Student: The target is a bacterial cupin type-2 domain-containing protein.

Target sequence: MSDPTSKPSTQLPPLRPAAGPGRWQDVELLAYKQDAEAPFRDVTRQVLFADPKLGCEWRYFEVGAGGHSTLERHDHVHAVMIHRGRGQCLVGDQVSDVGIGDLVFIPPHSWHQFRANAGESLGFLCLVNAARDRPELPDAEQLSQLRADPAIARFLDS

Starting minibinder: FGGDYDDEDLREVVREARELIRRDPGAESEAERLAAQARYVHAVGESEDPELSEEAVRLISEARKASGEERERALERLEEVEARL

All structures and binding effects here are computed estimates, untested by experiment.

Binder F1, in a loop, sits in a largely aromatic target pocket that includes F61, H78 and F124. If we make F1S, do we lose predicted affinity?

Tutor: No, predicted affinity is kept, and the start remains our working design. Serine makes no lasting contact, and the contacts don't explain why leaving the pocket costs so little.

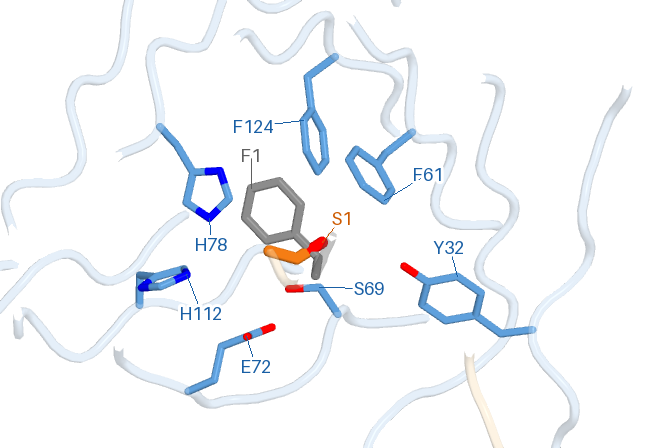
F1S near target F61, H78 and F124, with the old side chain gray, the new one orange and target residues blue. These views use one predicted model apiece and draw its polar contacts as dashes; the discussion ignores those that don't recur across predictions.

Student: In binder helix 2, Q37 touches target R134 and hydrogen-bonds to the P135 backbone, while V44 rests against target Y32. Is modeled binding gained or reduced with Q37R plus V44Y?

Tutor: Greatly reduced in the prediction, with no reliable bound arrangement. Arginine may repel target R134, or tyrosine may crowd its site.

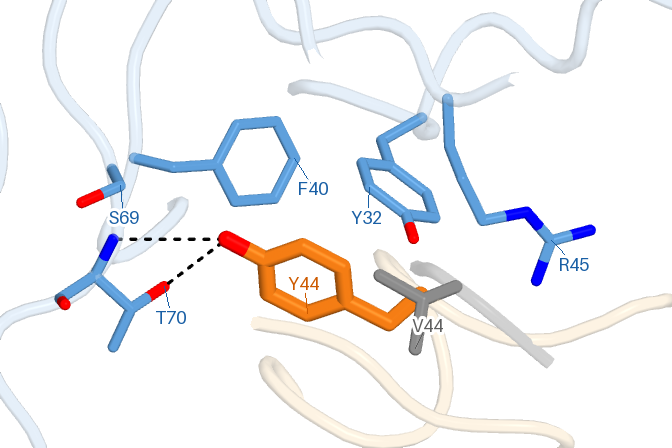
V44Y near target Y32, F40 and R45.

Student: Claim: changing that same glutamine alone, Q37E, leaves predicted binding about equal. True or false?

Tutor: False; this mutant is predicted to bind better and becomes the working design. Glutamate forms a salt bridge with target R134, lies against E136 and L137, and hydrogen-bonds to the L137 backbone. Its charge and reach probably suit this loop.

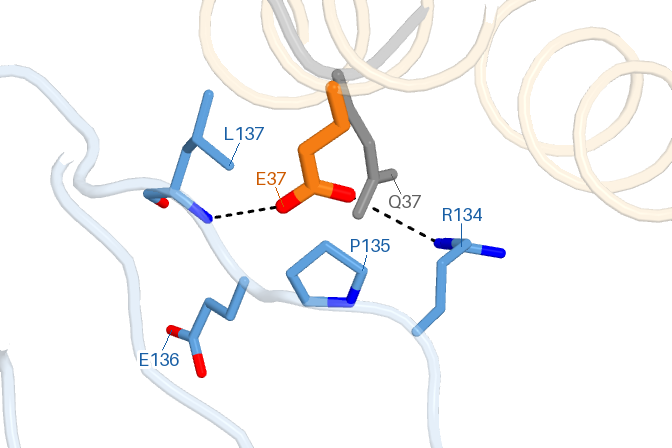
Q37E beside target R134 through L137.

Student: Binder R33 lies along target L137, P138 and D139, near binder E37's salt bridge. Is predicted binding enhanced by R33F with E37I?

Tutor: No, it is expected to fall sharply, and no convincing complex emerges. Two hydrophobic replacements may suit this charged loop poorly, though neither can be singled out.

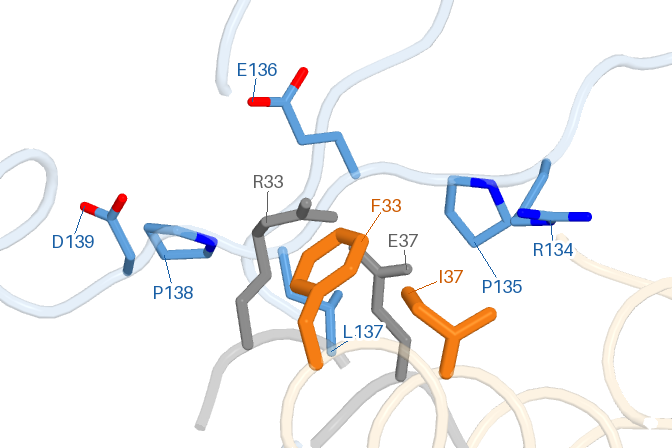
R33F and E37I beside target R134 through D139.

Student: Binder F1 fills the pocket and V44 touches target Y32. If we make F1M and V44F, do we lose modeled affinity?

Tutor: Yes, modeled affinity falls. Methionine reaches fewer pocket residues. Phenylalanine adds target F40 and V43, but binder A43 loses its backbone hydrogen bond to target K33. Extra bulk may displace the helix end.

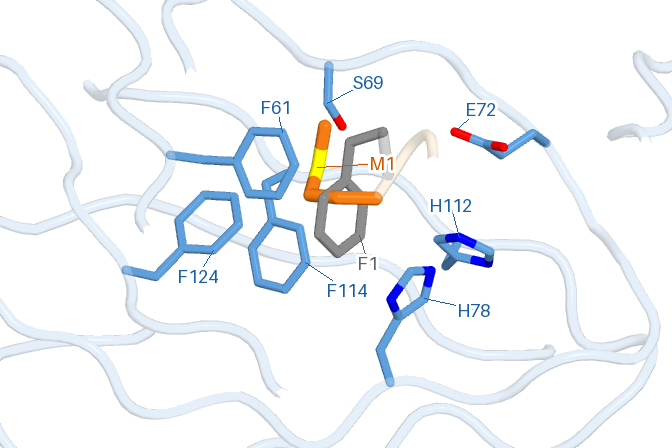
F1M among target F61, S69, H78 and F124.

Student: Binder S29 hydrogen-bonds to the target A140 backbone, and binder E37 pairs with target R134. Is predicted binding gained or reduced with S29A plus E37Q?

Tutor: Neither; it's about unchanged in the model, so both mutations are set aside. Alanine loses the hydrogen bond, while glutamine bonds to target R134 and the P135 backbone. Given glutamate's earlier advantage, the contacts leave this tie unexplained.

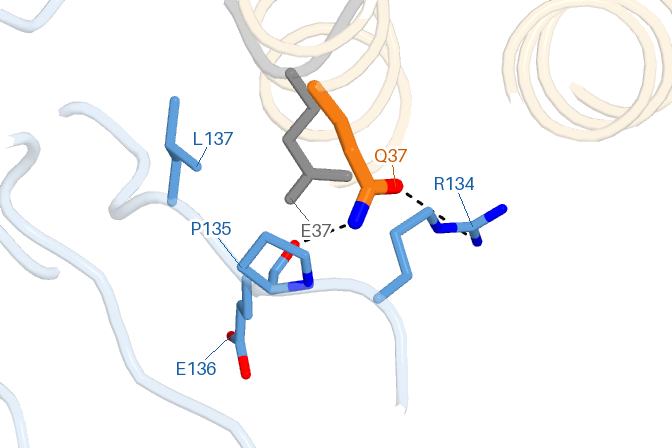
E37Q beside target R134 and P135.

Student: E16, in binder helix 1, also forms a salt bridge with target R134. Claim: the E16M mutant and the working design are predicted to bind about equally. True or false?

Tutor: True, about equally in the prediction, and E16 stays. Methionine only grazes R134, suggesting that this bridge is dispensable.

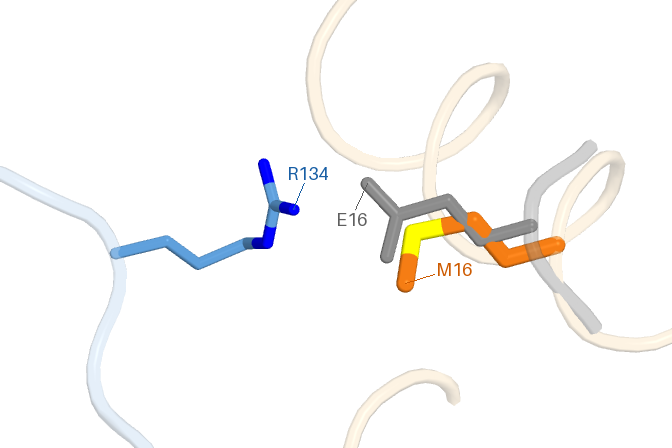
E16M near target R134.

Student: Binder V13 leans on that arginine too. Is predicted binding enhanced by V13L with E16F?

Tutor: No, the prediction is essentially unaltered, and the working design stands. Leucine still meets target R134, while phenylalanine hardly reaches it. Binder E37 loses its salt bridge, but binder K65 gains one with the target's own E37, perhaps compensating.

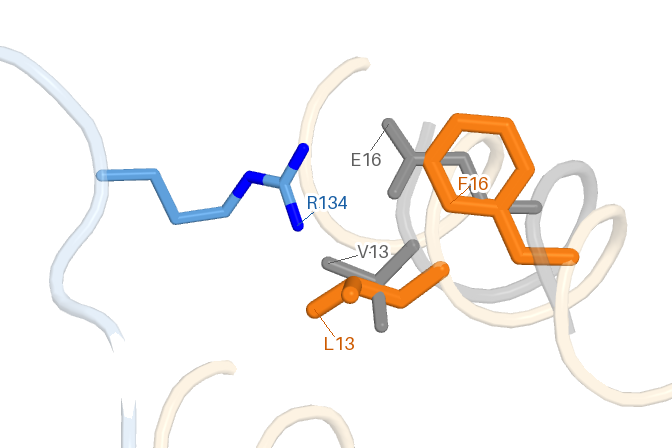
V13L and E16F near target R134.

Student: Back to binder F1 in the pocket and V44 against target Y32. If we make F1S and V44W, do we lose modeled affinity?

Tutor: Yes, modeled affinity falls. Serine leaves the pocket, and tryptophan spreads across target Y32, F40, V43, R45 and F61. Binder Y40 loses some packing, and A43 loses its backbone bond to target K33. F1S alone is tolerated in the starting design, so tryptophan's bulk may be involved, though the pair doesn't isolate it.

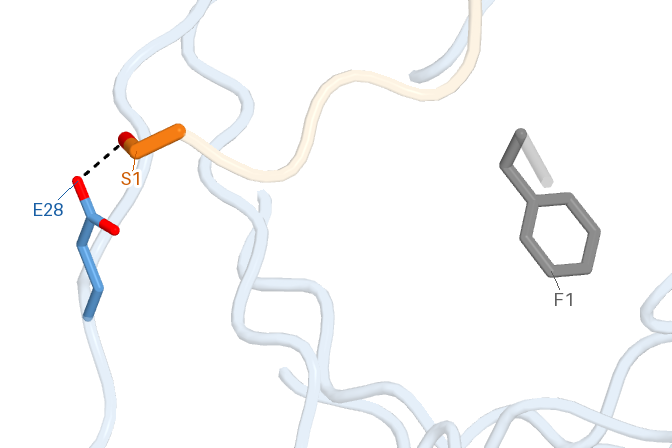
F1S with target E28, the old binder overlaid on the new pose.

Student: Binder E37 contacts target R134, E136 and L137. Is predicted binding gained or reduced with E37G?

Tutor: Reduced, the model suggests. Glycine holds none of those contacts, and binder S29 loses its bond to target A140. The side chain probably anchors this stretch, and glycine may also loosen the helix.

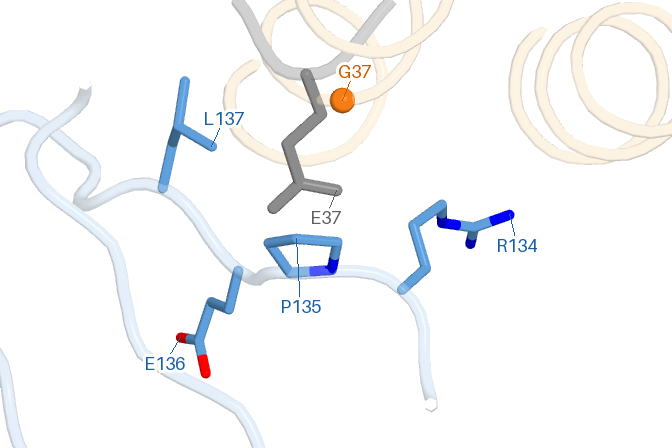
E37G beside target R134 through L137.

Student: Binder Y40 nestles among target P39, F40, T70 and P135 and hydrogen-bonds to E72. Binder loop residue E46 sits near the like-charged target E28. Claim: Y40R with E46L matches the working design in predicted binding. True or false?

Tutor: False; the mutant is predicted to bind far worse, with no trustworthy placement of the binder. Losing the well-packed tyrosine ring is a plausible cause, although E46L may contribute.

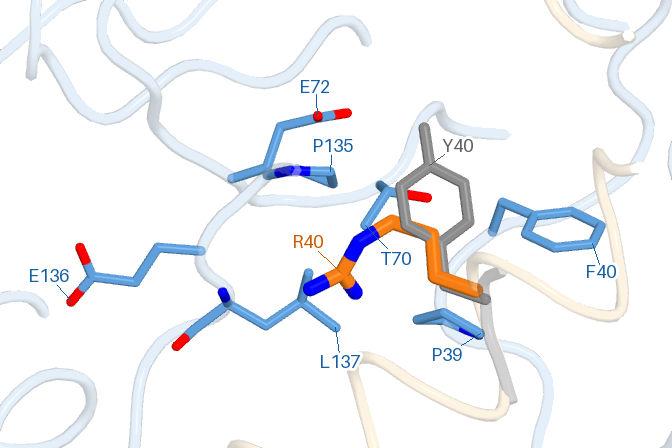
Y40R overlaid on the earlier design's pose, near target F40, T70, E72 and P135.

Student: Binder R33 rests on target L137 through D139, and binder E37 bridges to target R134. Is predicted binding enhanced by R33Q with E37D?

Tutor: No, predicted binding is diminished. Neither new residue stays in touch with the target, and binder Y40 trades its hydrogen bond to target E72 for one to T70. Aspartate keeps the charge but may be too short, and losing arginine's packing could also matter.

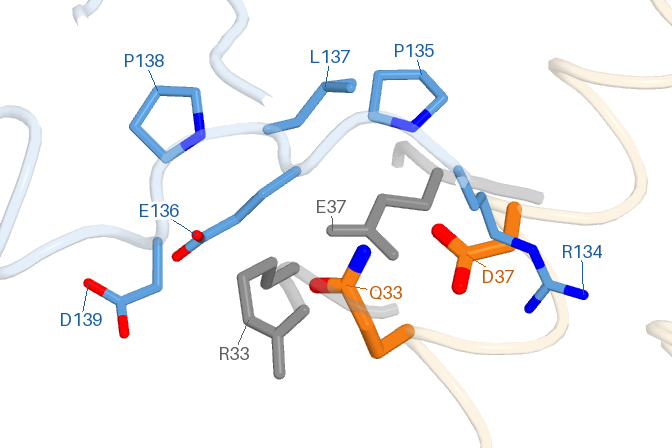
E37D and R33Q beside target R134 through D139.

Student: Binder A43 touches target K33 and F40 and bonds to the K33 backbone, while binder E46 again lies near target E28. If we make A43G and E46D, do we lose modeled affinity?

Tutor: No, we gain a great deal of modeled affinity, and this becomes the working design. Glycine keeps the backbone bond without the packing, and aspartate has no persistent contact. Less crowding or less charge repulsion could be responsible; the pair doesn't separate them.

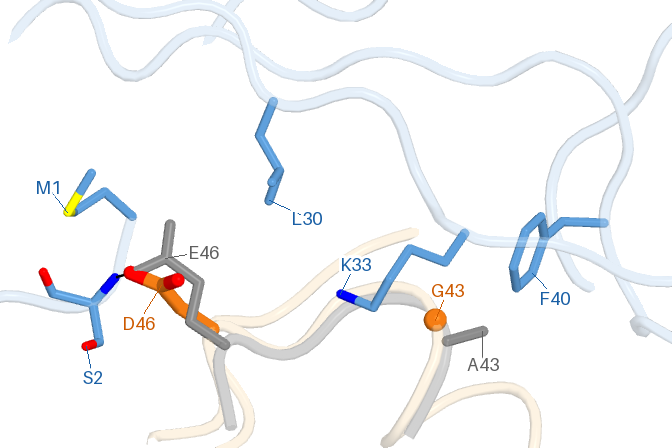
A43G and E46D near target L30, K33 and F40.

Student: Binder loop residue D4 forms salt bridges with target R45, R59 and R132 but sits near the acidic E57. Binder V41, in helix 2, has no regular partner. Is predicted binding gained or reduced with D4P plus V41L?

Tutor: Gained in the prediction, and both mutations join the working design. Proline lies against target R59, A130 and A131 and makes a backbone hydrogen bond with D133. Leucine reaches target P135, and binder D46 now pairs with target R45. Together these probably outweigh the lost bridges and several lost backbone bonds.

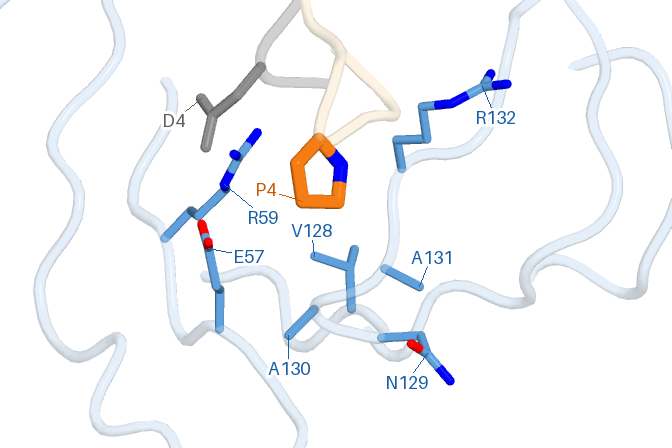
D4P near target E57, R59 and V128 through R132.

Student: Binder F1 still fills the aromatic pocket. Claim: the F1K mutant and the working design are expected to bind about equally. True or false?

Tutor: False; the mutant is expected to bind worse. Lysine finds no stable partner, binder G2 loses its bond to target R59, and binder D46 its bridge to target R45. A charge probably suits this pocket poorly, though serine's earlier tolerance suggests that vacating it isn't the whole explanation.

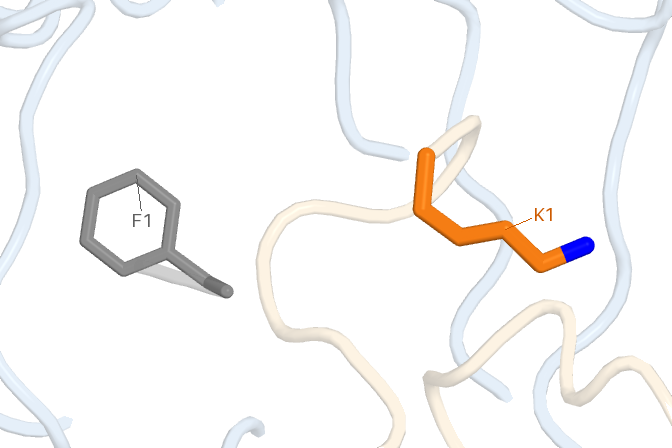
F1K with the old binder overlaid on the new pose and no target residue near enough to draw.

Student: Which design is best overall?

Tutor: The one carrying D4P, Q37E, V41L, A43G and E46D. It is predicted to bind far better than the start, with a confidently modeled interface.

Final sequence: FGGPYDDEDLREVVREARELIRRDPGAESEAERLAAEARYLHGVGDSEDPELSEEAVRLISEARKASGEERERALERLEEVEARL

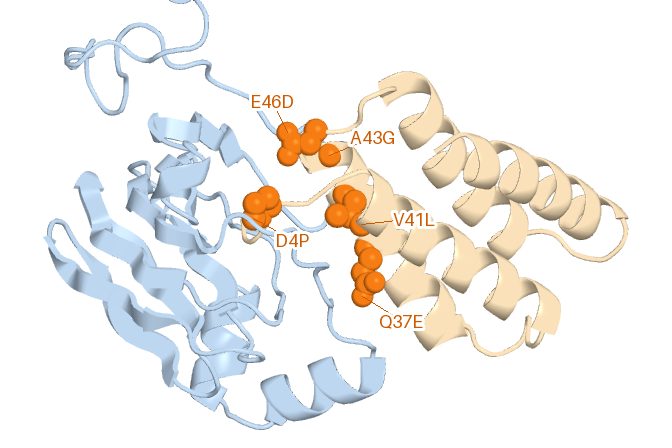
The final complex, with the target pale blue, the binder pale orange and side chains that differ from the start as orange spheres.

Student: What does this target want from a binder?

Tutor: The predictions favor an interface carried by binder helix 2: a long polar residue at 37, preferably glutamate, facing target R134; tyrosine at 40 against target F40, E72 and P135; and arginine at 33 along target L137 through D139. They also favor glycine at binder 43 with aspartate at 46, and proline at 4 with leucine at 41. Apart from position 37, these preferences rest on paired mutations.

Binder positions 13, 16 and 29 appear tolerant. Phenylalanine at binder 1 fills the pocket, though the starting design fares as well with serine. The predictions argue against lysine there, against short residues at 37 and, less certainly, against positive or hydrophobic residues at 37 and large aromatics at 44.